A nanobody against a RiboL-PSP-HEPN domain-containing protein

The site on this RiboL-PSP-HEPN domain-containing protein from Symbiobacterium thermophilum posed a problem of mixed chemistry. Its largely helical surface set aromatic and aliphatic side chains among both acidic and basic ones, so a binder had to cover nonpolar surface without stranding the charges beside it. Nothing was measured: every structure and outcome here was computed.

Target sequence: MEACKRDHLRKLWLRAAVPILYAHWEGYIKLAAQAYLAYVASKGLRYCDLQFNFVAVARLGDIQQAARTKQAEKHVQLVESFIRFDTEQARIPTEGIIDTASNLNSEVLSNVLCTIGLPYDEYWRAKAVKIDRSLLGLRNGIAHGERREVTLDEYRELHELVIDCLEYMKRMVEAYCENRWYLRGSALDKRMA

Starting nanobody: EVQLAESGGGLVEPGGSLRLSCAASGRTSNIYQMGWGRQAPGKQRELVATISDSGRTDYVDSVKGRFTISRDNAKNTVYLQMNSLKPEDTAVYYCNAISFSYTYGTESSWGQGTQVTVSS

Backbone model:
Amino acid sequence: MEACKRDHLRKLWLRAAVPILYAHWEGYIKLAAQAYLAYVASKGLRYCDLQFNFVAVARLGDIQQAARTKQAEKHVQLVESFIRFDTEQARIPTEGIIDTASNLNSEVLSNVLCTIGLPYDEYWRAKAVKIDRSLLGLRNGIAHGERREVTLDEYRELHELVIDCLEYMKRMVEAYCENRWYLRGSALDKRMA
Amino acid sequence: EVQLAESGGGLVEPGGSLRLSCAASGRTSNIYQMGWGRQAPGKQRELVATISDSGRTDYVDSVKGRFTISRDNAKNTVYLQMNSLKPEDTAVYYCNAISFSYTYGTESSWGQGTQVTVSS
């Protein structure tokens, strides 16, 4: 029957569409975060002028090396290097820094935002349940072979959630670039100096 | 900075309706999202309805189908139409705005709140 074939194809398409929507969600967030990090890295700014997240990113290897030893000398050397290099041009790595873990839930998102110095604010907190339960819950259930039909209304709601979140991420990045809130002392300062 | 002024709270019987209003003033051009949160005694404040500057709405499950958020762009005003009210909807309702300011980065602004009481 033509009607039965169309209904079967629609159900199959909707079930396939959720992982594709998730891939767009993860891909866009990763791309936007990478682009912002690269933008800040290209500015040639000194460590002392940058928000602390960028200093942490630039020194992550040194931090990890110092954490692997109990030798006080290595810990002293780490602290000295932070102080001594404060006025030098920052060398911010951009490759391999943004990690969405192939599971971009609200906790992973919070860490991505922190890495690039964007706030995990009330907007993201209000979306956390739907991101974790609806978007990732459906994607994970489908990936595990669960027999779950996805209705058109469910997909439309999920699509609206993702589009809204991606637009907000875009607006955050644009605002931080325009207002130079990657600089220390400006982004969260309540008064002009 | 954004200032928010709520109105429309009151006492209503179960099954009744109320319409809350929130007027935004100040630096309203930087508002990305407006919404309504509520706080019952002894509970944490929770956002229950939001509307973006492009008109996209979102609701928590407990109010979906009963509450409708809308905005009047000309007046910088958001409304919350609350239908089929239940005693568990009793709370102080706060208007919320998320904005970007020239000085402070992202900013979440809250009004002073308006009491909604659904009497049994």

Residues are numbered sequentially along each chain, with no antibody numbering scheme. In the starting model, the binder's Y32, Q33, I98 and F100 lay against a target patch that included Y123, Y168 and M172. Binder D53 formed a salt bridge with target R171, and binder D58 paired with target K127 and K130. Each mutant was built on the current lead, meaning the best design up to that point, and compared with it. All mutations were in the binder.

The mutant combining S52A, Y59R and Y102I was strongly disfavored by the calculation. In CDR2, S52 had grazed target D164 and the backbone of Y59 had hydrogen-bonded to target K130, while Y102 in CDR3 had only brushed target W181. An arginine near that lysine could have been repelled, but the mutant could not be placed reliably, and no single mutation could be blamed.

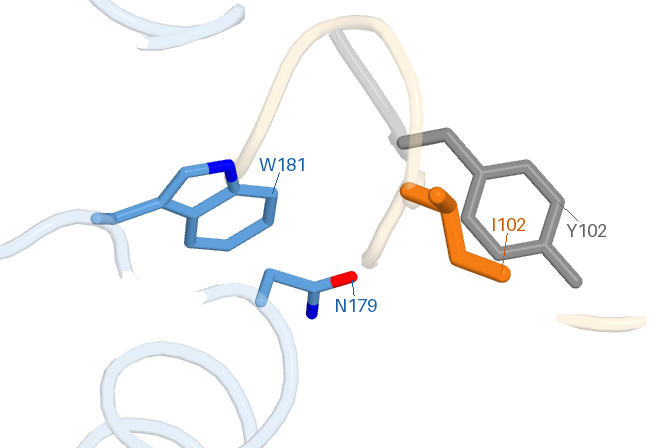
Y102I near target N179 and W181, with the old side chain in gray, the new one in orange and target residues in blue. In every panel, a dashed line is a polar contact in that particular model; the text counts only contacts that most of the models share.

With T106V in CDR3, predicted affinity fell sharply. The threonine had rested on target P119, and valine kept its shape while replacing the hydroxyl with a methyl. No dependable complex emerged, and the original contact did not explain why so small a change cost so much.

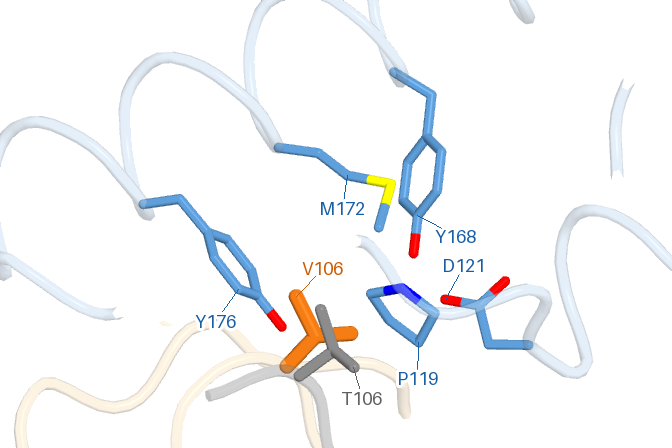
T106V with target P119, D121, Y168, M172 and Y176.

Y32F in CDR1 raised predicted affinity. The tyrosine had packed against target Y168 and R171, and the phenylalanine kept both while also reaching target Y123, D164 and E167. Binder S52 gained a hydrogen bond to target D164, although binder F100 lost its packing on target W181. Without a hydroxyl to accommodate, the ring probably settled more closely against the helices. This mutant became the current lead.

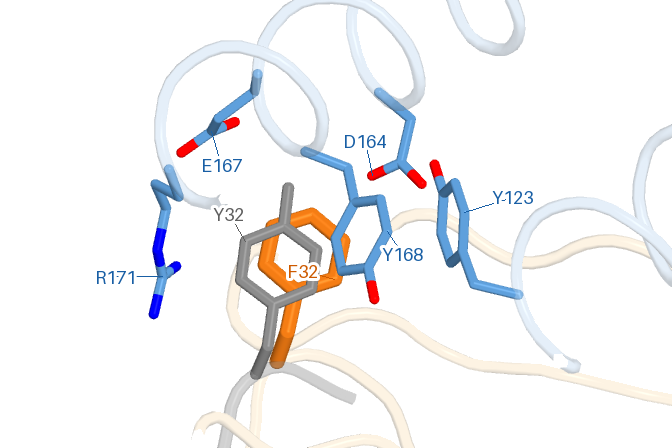
Y32F among target Y123, D164, E167, Y168 and R171.

S108D, near the end of CDR3, brought a large fall in predicted affinity. The serine had lain against target E122, so the aspartate would have put two carboxylates side by side. Repulsion may have contributed in this setting, but there was no trustworthy pose in which to check it.

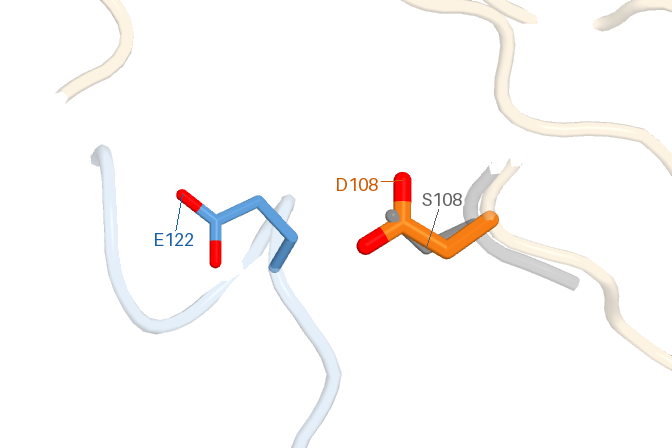
S108D beside target E122.

T103D left predicted affinity about where it was. This CDR3 threonine had made only glancing contact with target W181, and the aspartate made equally faint contact with target K190. The opposite charges formed no salt bridge, and the mutation was not kept.

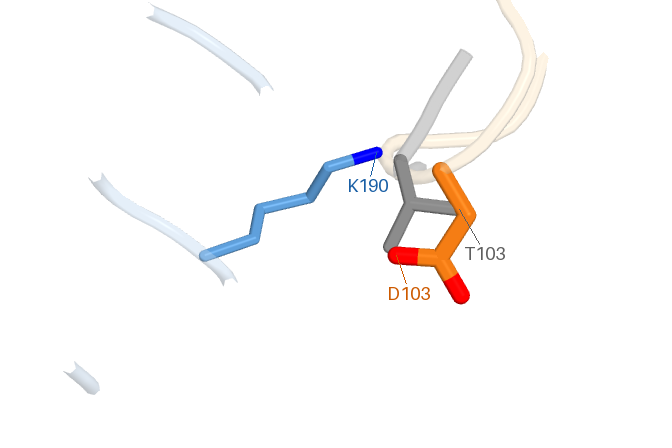
T103D near target K190.

Q33I, F100M and T106L together were heavily disfavored by the calculation. In the current lead, Q33 had packed on target Y123, and F100 on target Y168, R171, M172 and A175. T106 had touched target P119 and M172 and hydrogen-bonded to target D121. The mutant gave up two polar side chains and exchanged a broad, rigid ring for a flexible chain. Its binding geometry was uncertain, and the three effects could not be separated.

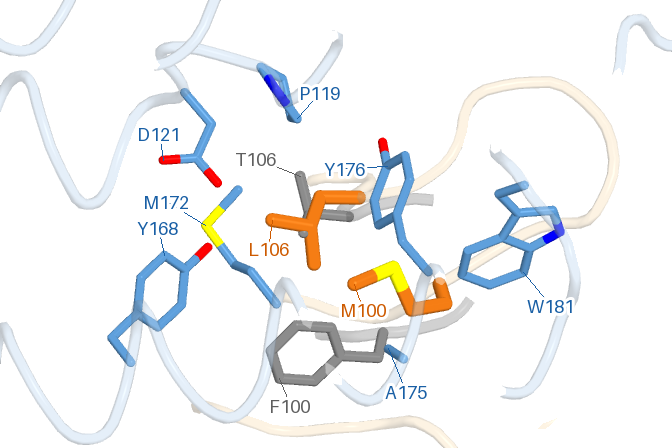
T106L and F100M with target residues including P119, D121, Y168, M172 and W181.

Predicted affinity also dropped steeply for D58Q, G105F and T106W in combination. Glutamine removed the charge behind the salt bridges from D58 to target K127 and K130. G105, which had just skimmed target Y176 and W181, acquired a ring, and tryptophan replaced the threonine that had bonded to target D121. Lost charge pairing or crowding in CDR3 could have been responsible, but no credible complex was available to tell them apart.

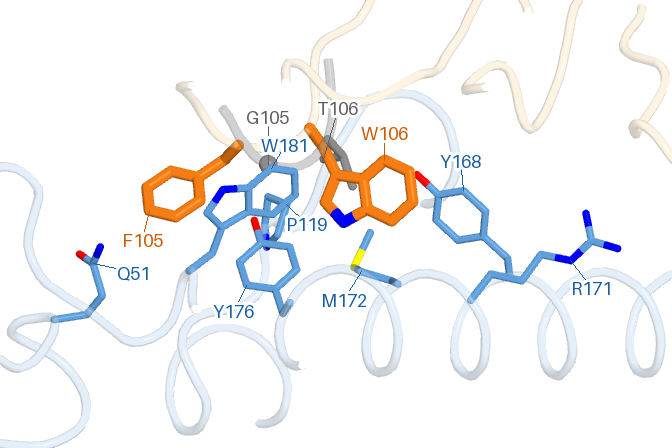
T106W and G105F with target residues including P119, Y168, M172, Y176 and W181.

The calculation strongly disfavored Y59E. The tyrosine's hydrogen bond to target K130 had come from its backbone, which a glutamate could also have supplied, so that contact did not account for the loss of a reliable pose. Since arginine had also appeared here in a disfavored mutant, the ring may have helped support the nanobody's own structure.

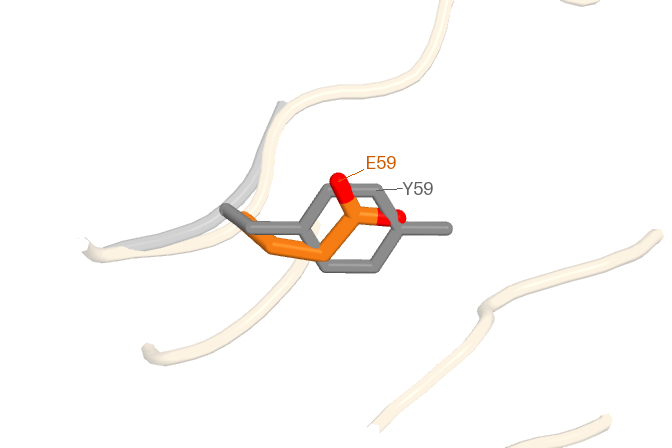
Y59E laid onto the earlier design's pose, with no target residue close enough to be drawn.

D53E in CDR2 made no appreciable difference to predicted affinity. Aspartate and glutamate both formed a salt bridge with target R171, whose long, flexible side chain could presumably meet either. The current lead kept its aspartate.

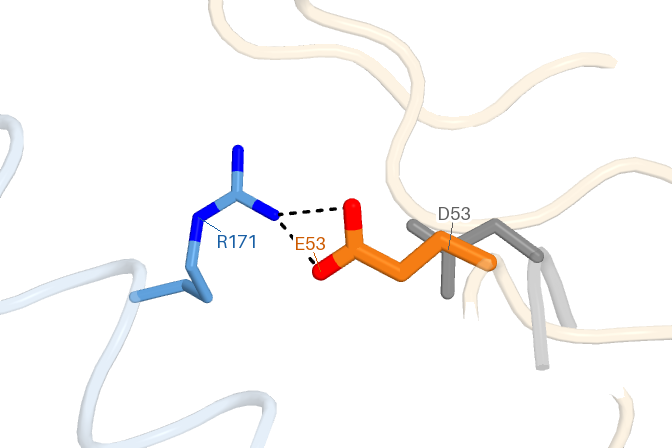
D53E opposite target R171.

For F32H, predicted affinity fell a long way. The phenylalanine had sat among target Y123, D164, E167, Y168 and R171, whereas the histidine mutant had no well-defined placement. Histidine is aromatic but considerably more polar. Together with the gain from removing the tyrosine hydroxyl, this suggested that the position preferred a nonpolar side chain.

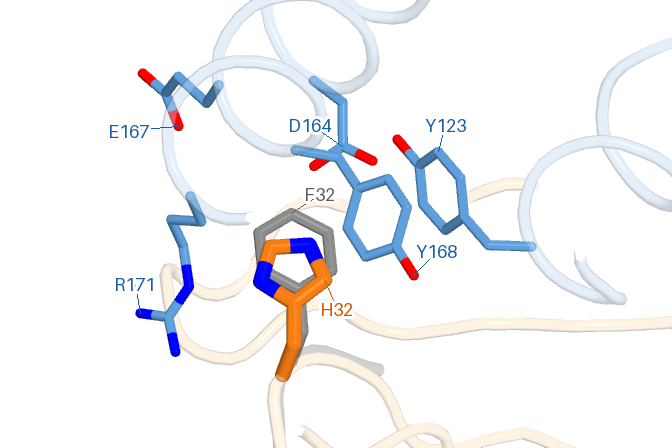
F32H among target Y123, D164, E167, Y168 and R171.

The triple mutant F32V, D58F and Y102P produced a large rise in predicted affinity. Valine retained only target Y168 from the packing of the old ring. At position 58, the salt bridges to target K127 and K130 gave way to a phenylalanine lying on target K127, E160, L161 and D164, probably making use of the leucine and the hydrocarbon stems of the charged residues. Like the tyrosine before it, P102 only skirted target N179 and W181, now with target S186 as well.

Elsewhere, binder D61 gained a salt bridge to target K130, binder L47 packed on target E122, and binder F100 returned to target W181. Binder T106 lost its contacts with target D121 and M172. The credit belonged to the combination, and all three mutations entered the current lead.

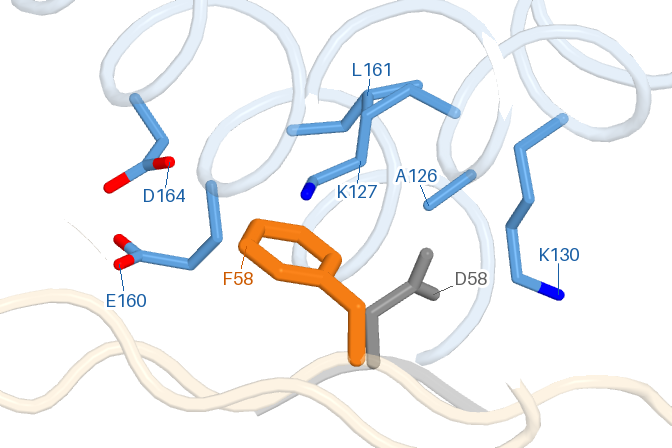
D58F with target A126, K127, K130, E160, L161 and D164.

G105N was disfavored by a wide margin in the calculation. The glycine had lightly touched target W181 and A187, while the asparagine hydrogen-bonded to the backbone of target E122 in a shifted pose. Binder N30, S54 and S101 found new hydrogen bonds too, but binder Q33 lost target Y123 and K127, and binder L47 left target E122. The new bonds apparently did not repay the loss of the original seating, which may have relied on glycine's small size or backbone freedom.

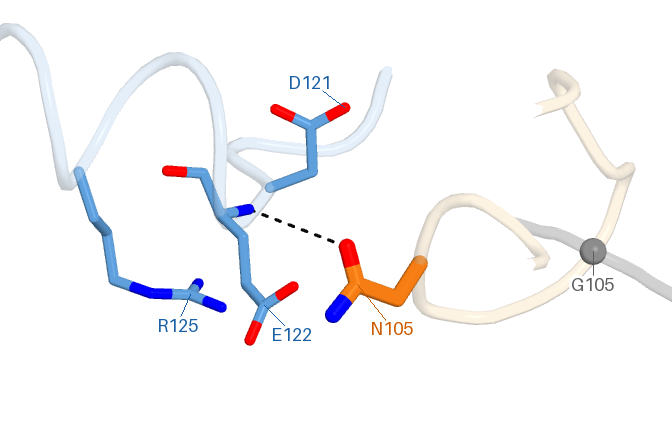
G105N with target D121, E122 and R125, the old binder laid onto the new pose.

F58Q sent predicted affinity down sharply. The phenylalanine had covered target K127, E160, L161 and D164, but the glutamine held no lasting contact. The nanobody moved, and its Q33 and L47 again lost their partners, despite new contacts from binder N30 to target N179 and binder P102 to target W181. Glutamine offered neither the aspartate's charge nor the ring's nonpolar face, which probably explained its poor fit.

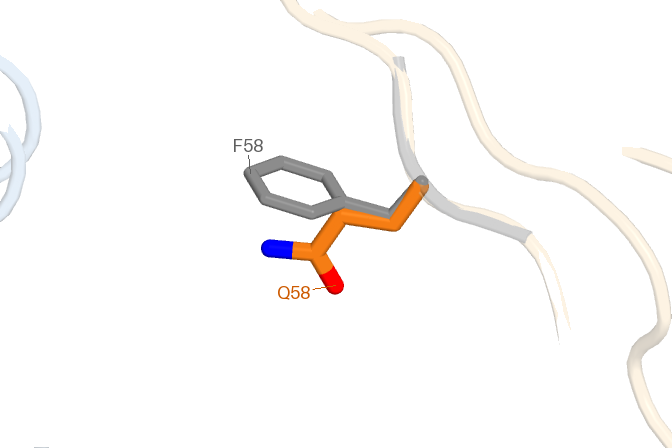
F58Q with the old binder laid onto the new pose and no target residue close enough to be drawn.

S101M in CDR3 lowered predicted affinity. Serine and methionine alike made only marginal contact with target W181, so the larger side chain added no packing. Further along the loop, binder T103 lost a backbone hydrogen bond to target L188, and both it and binder Y104 stopped packing on that leucine. The methionine seemed to act indirectly, by altering how the loop lay.

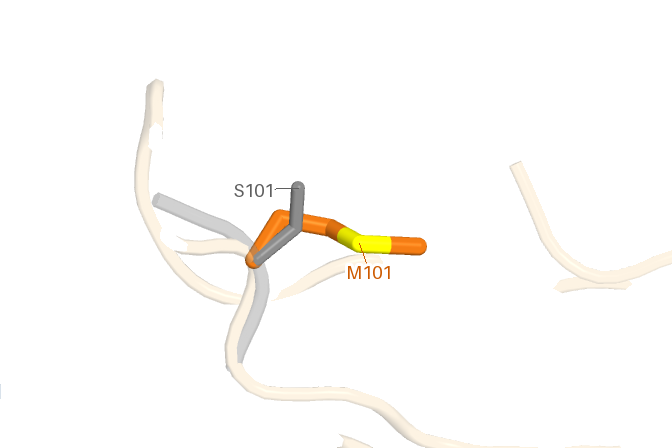
S101M, with no target residue close enough to be drawn.

The calculation favored T106P. The threonine had packed on target P119, whereas the proline lay against target Y176, W181 and L188 and accepted a backbone hydrogen bond from target R191. Binder F58 traded target E160 and D164 for A126 and K130, binder K64 gained packing on target E157, and binder R56 lost a salt bridge to target D164. Hydrophobicity alone seemed an unlikely explanation, given the result for valine in the starting design. Proline's constrained backbone may have turned the loop toward this nonpolar patch. The mutation was carried into the current lead.

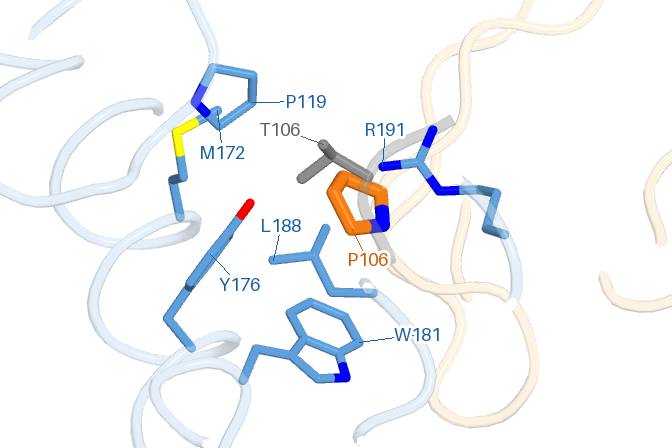
T106P with target P119, M172, Y176, W181, L188 and R191.

S108D, made this time on the proline-containing lead, left predicted affinity essentially unchanged. The aspartate packed on target E122 as the serine had, now with like charges close together, and binder Y104 lost a backbone hydrogen bond to target R191. The contrast with its earlier large penalty suggested that the cost depended on the rest of the interface. Serine was retained.

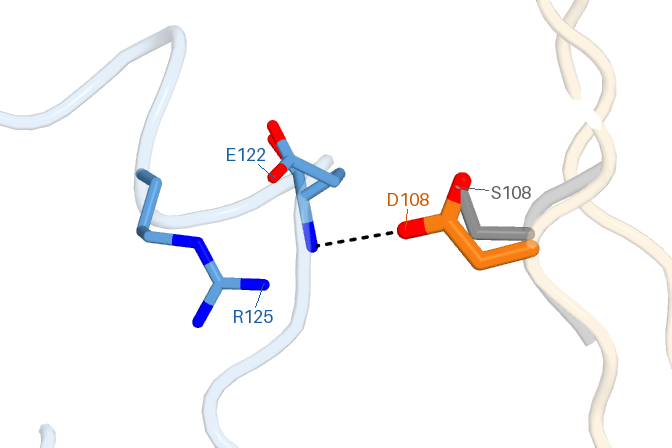
S108D beside target E122 and R125.

With I31Q, R56G and P102L combined, predicted affinity fell steeply. I31 in CDR1 had had no persistent partner, and P102 had merely grazed target N179, W181 and A187. R56 in CDR2 had formed salt bridges with target E160 and E167 and packed on target I163 and D164. Removing its side chain was the most evident risk, but the mutations were not tested separately and the complex could not be modelled with confidence.

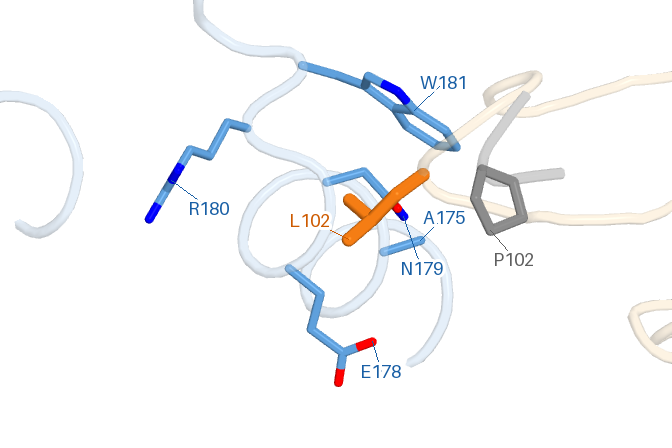
P102L laid onto the earlier design's pose, with target A175, E178, N179, R180 and W181.

G105R was disfavored by the calculation. Where glycine had only brushed target W181, A187 and R191, arginine packed on target W181 and hydrogen-bonded to the backbone of target L183. However, binder Y104 and P106 lost their backbone bonds to target R191, and the proline came off target L188. As with asparagine, a side chain here appeared to gain contacts at the expense of more useful ones.

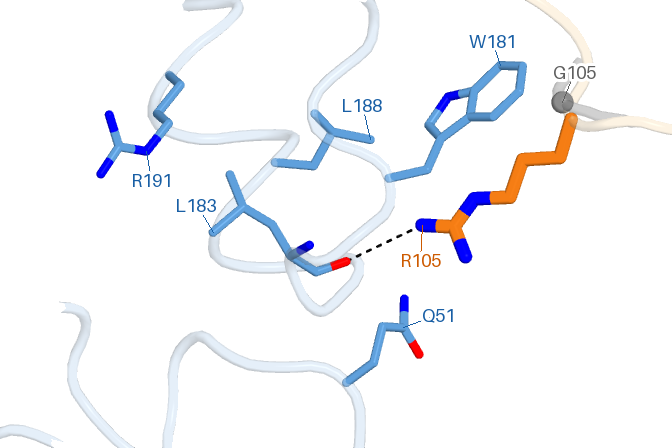
G105R with target Q51, W181, L183, L188 and R191.

The best design overall was the lead established by T106P. It differed from the start by Y32V, D58F, Y102P and T106P, had a confidently modelled interface, and was far higher in predicted affinity.

Final nanobody: EVQLAESGGGLVEPGGSLRLSCAASGRTSNIVQMGWGRQAPGKQRELVATISDSGRTFYVDSVKGRFTISRDNAKNTVYLQMNSLKPEDTAVYYCNAISFSPTYGPESSWGQGTQVTVSS

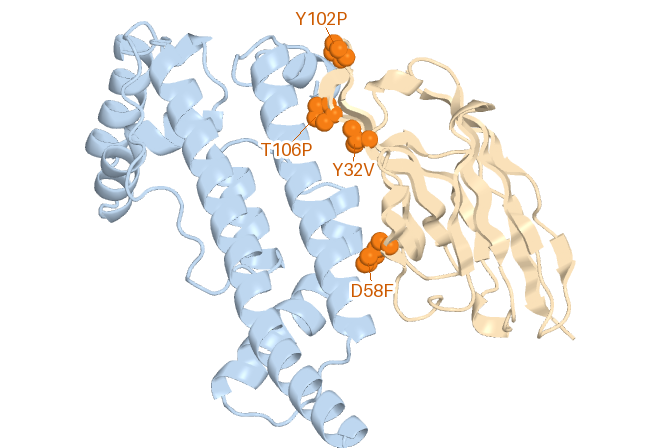
The whole final complex, with the target in pale blue, the binder in pale orange and side chains that differ from the start as orange spheres.

Overall, the predictions favored nonpolar packing bordered by matched polar groups. Binder V32, I98 and F100 met at target Y168, with the last also covering target R171, M172 and A175. Position 32 suited phenylalanine, or valine alongside its companion mutations. Phenylalanine at binder position 58 covered target A126, K127, K130 and L161, and proline at 106 fitted target Y176, W181 and L188. Around these, the models retained an acid at binder position 53 for target R171, binder R56 for target E160 and E167, and binder D61 and K64 for target K130 and E157. Binder Q33 and T50 hydrogen-bonded to target K127, and binder S52 to target D164.

The predictions also favored keeping binder G105 and S101, which appeared to let CDR3 lie against target L188 and R191. The changes they argued against were histidine at binder position 32, glutamine at 58, glutamate at 59, valine at 106 and added bulk at 101 or 105. An acid at binder position 108, facing target E122, was at best neutral.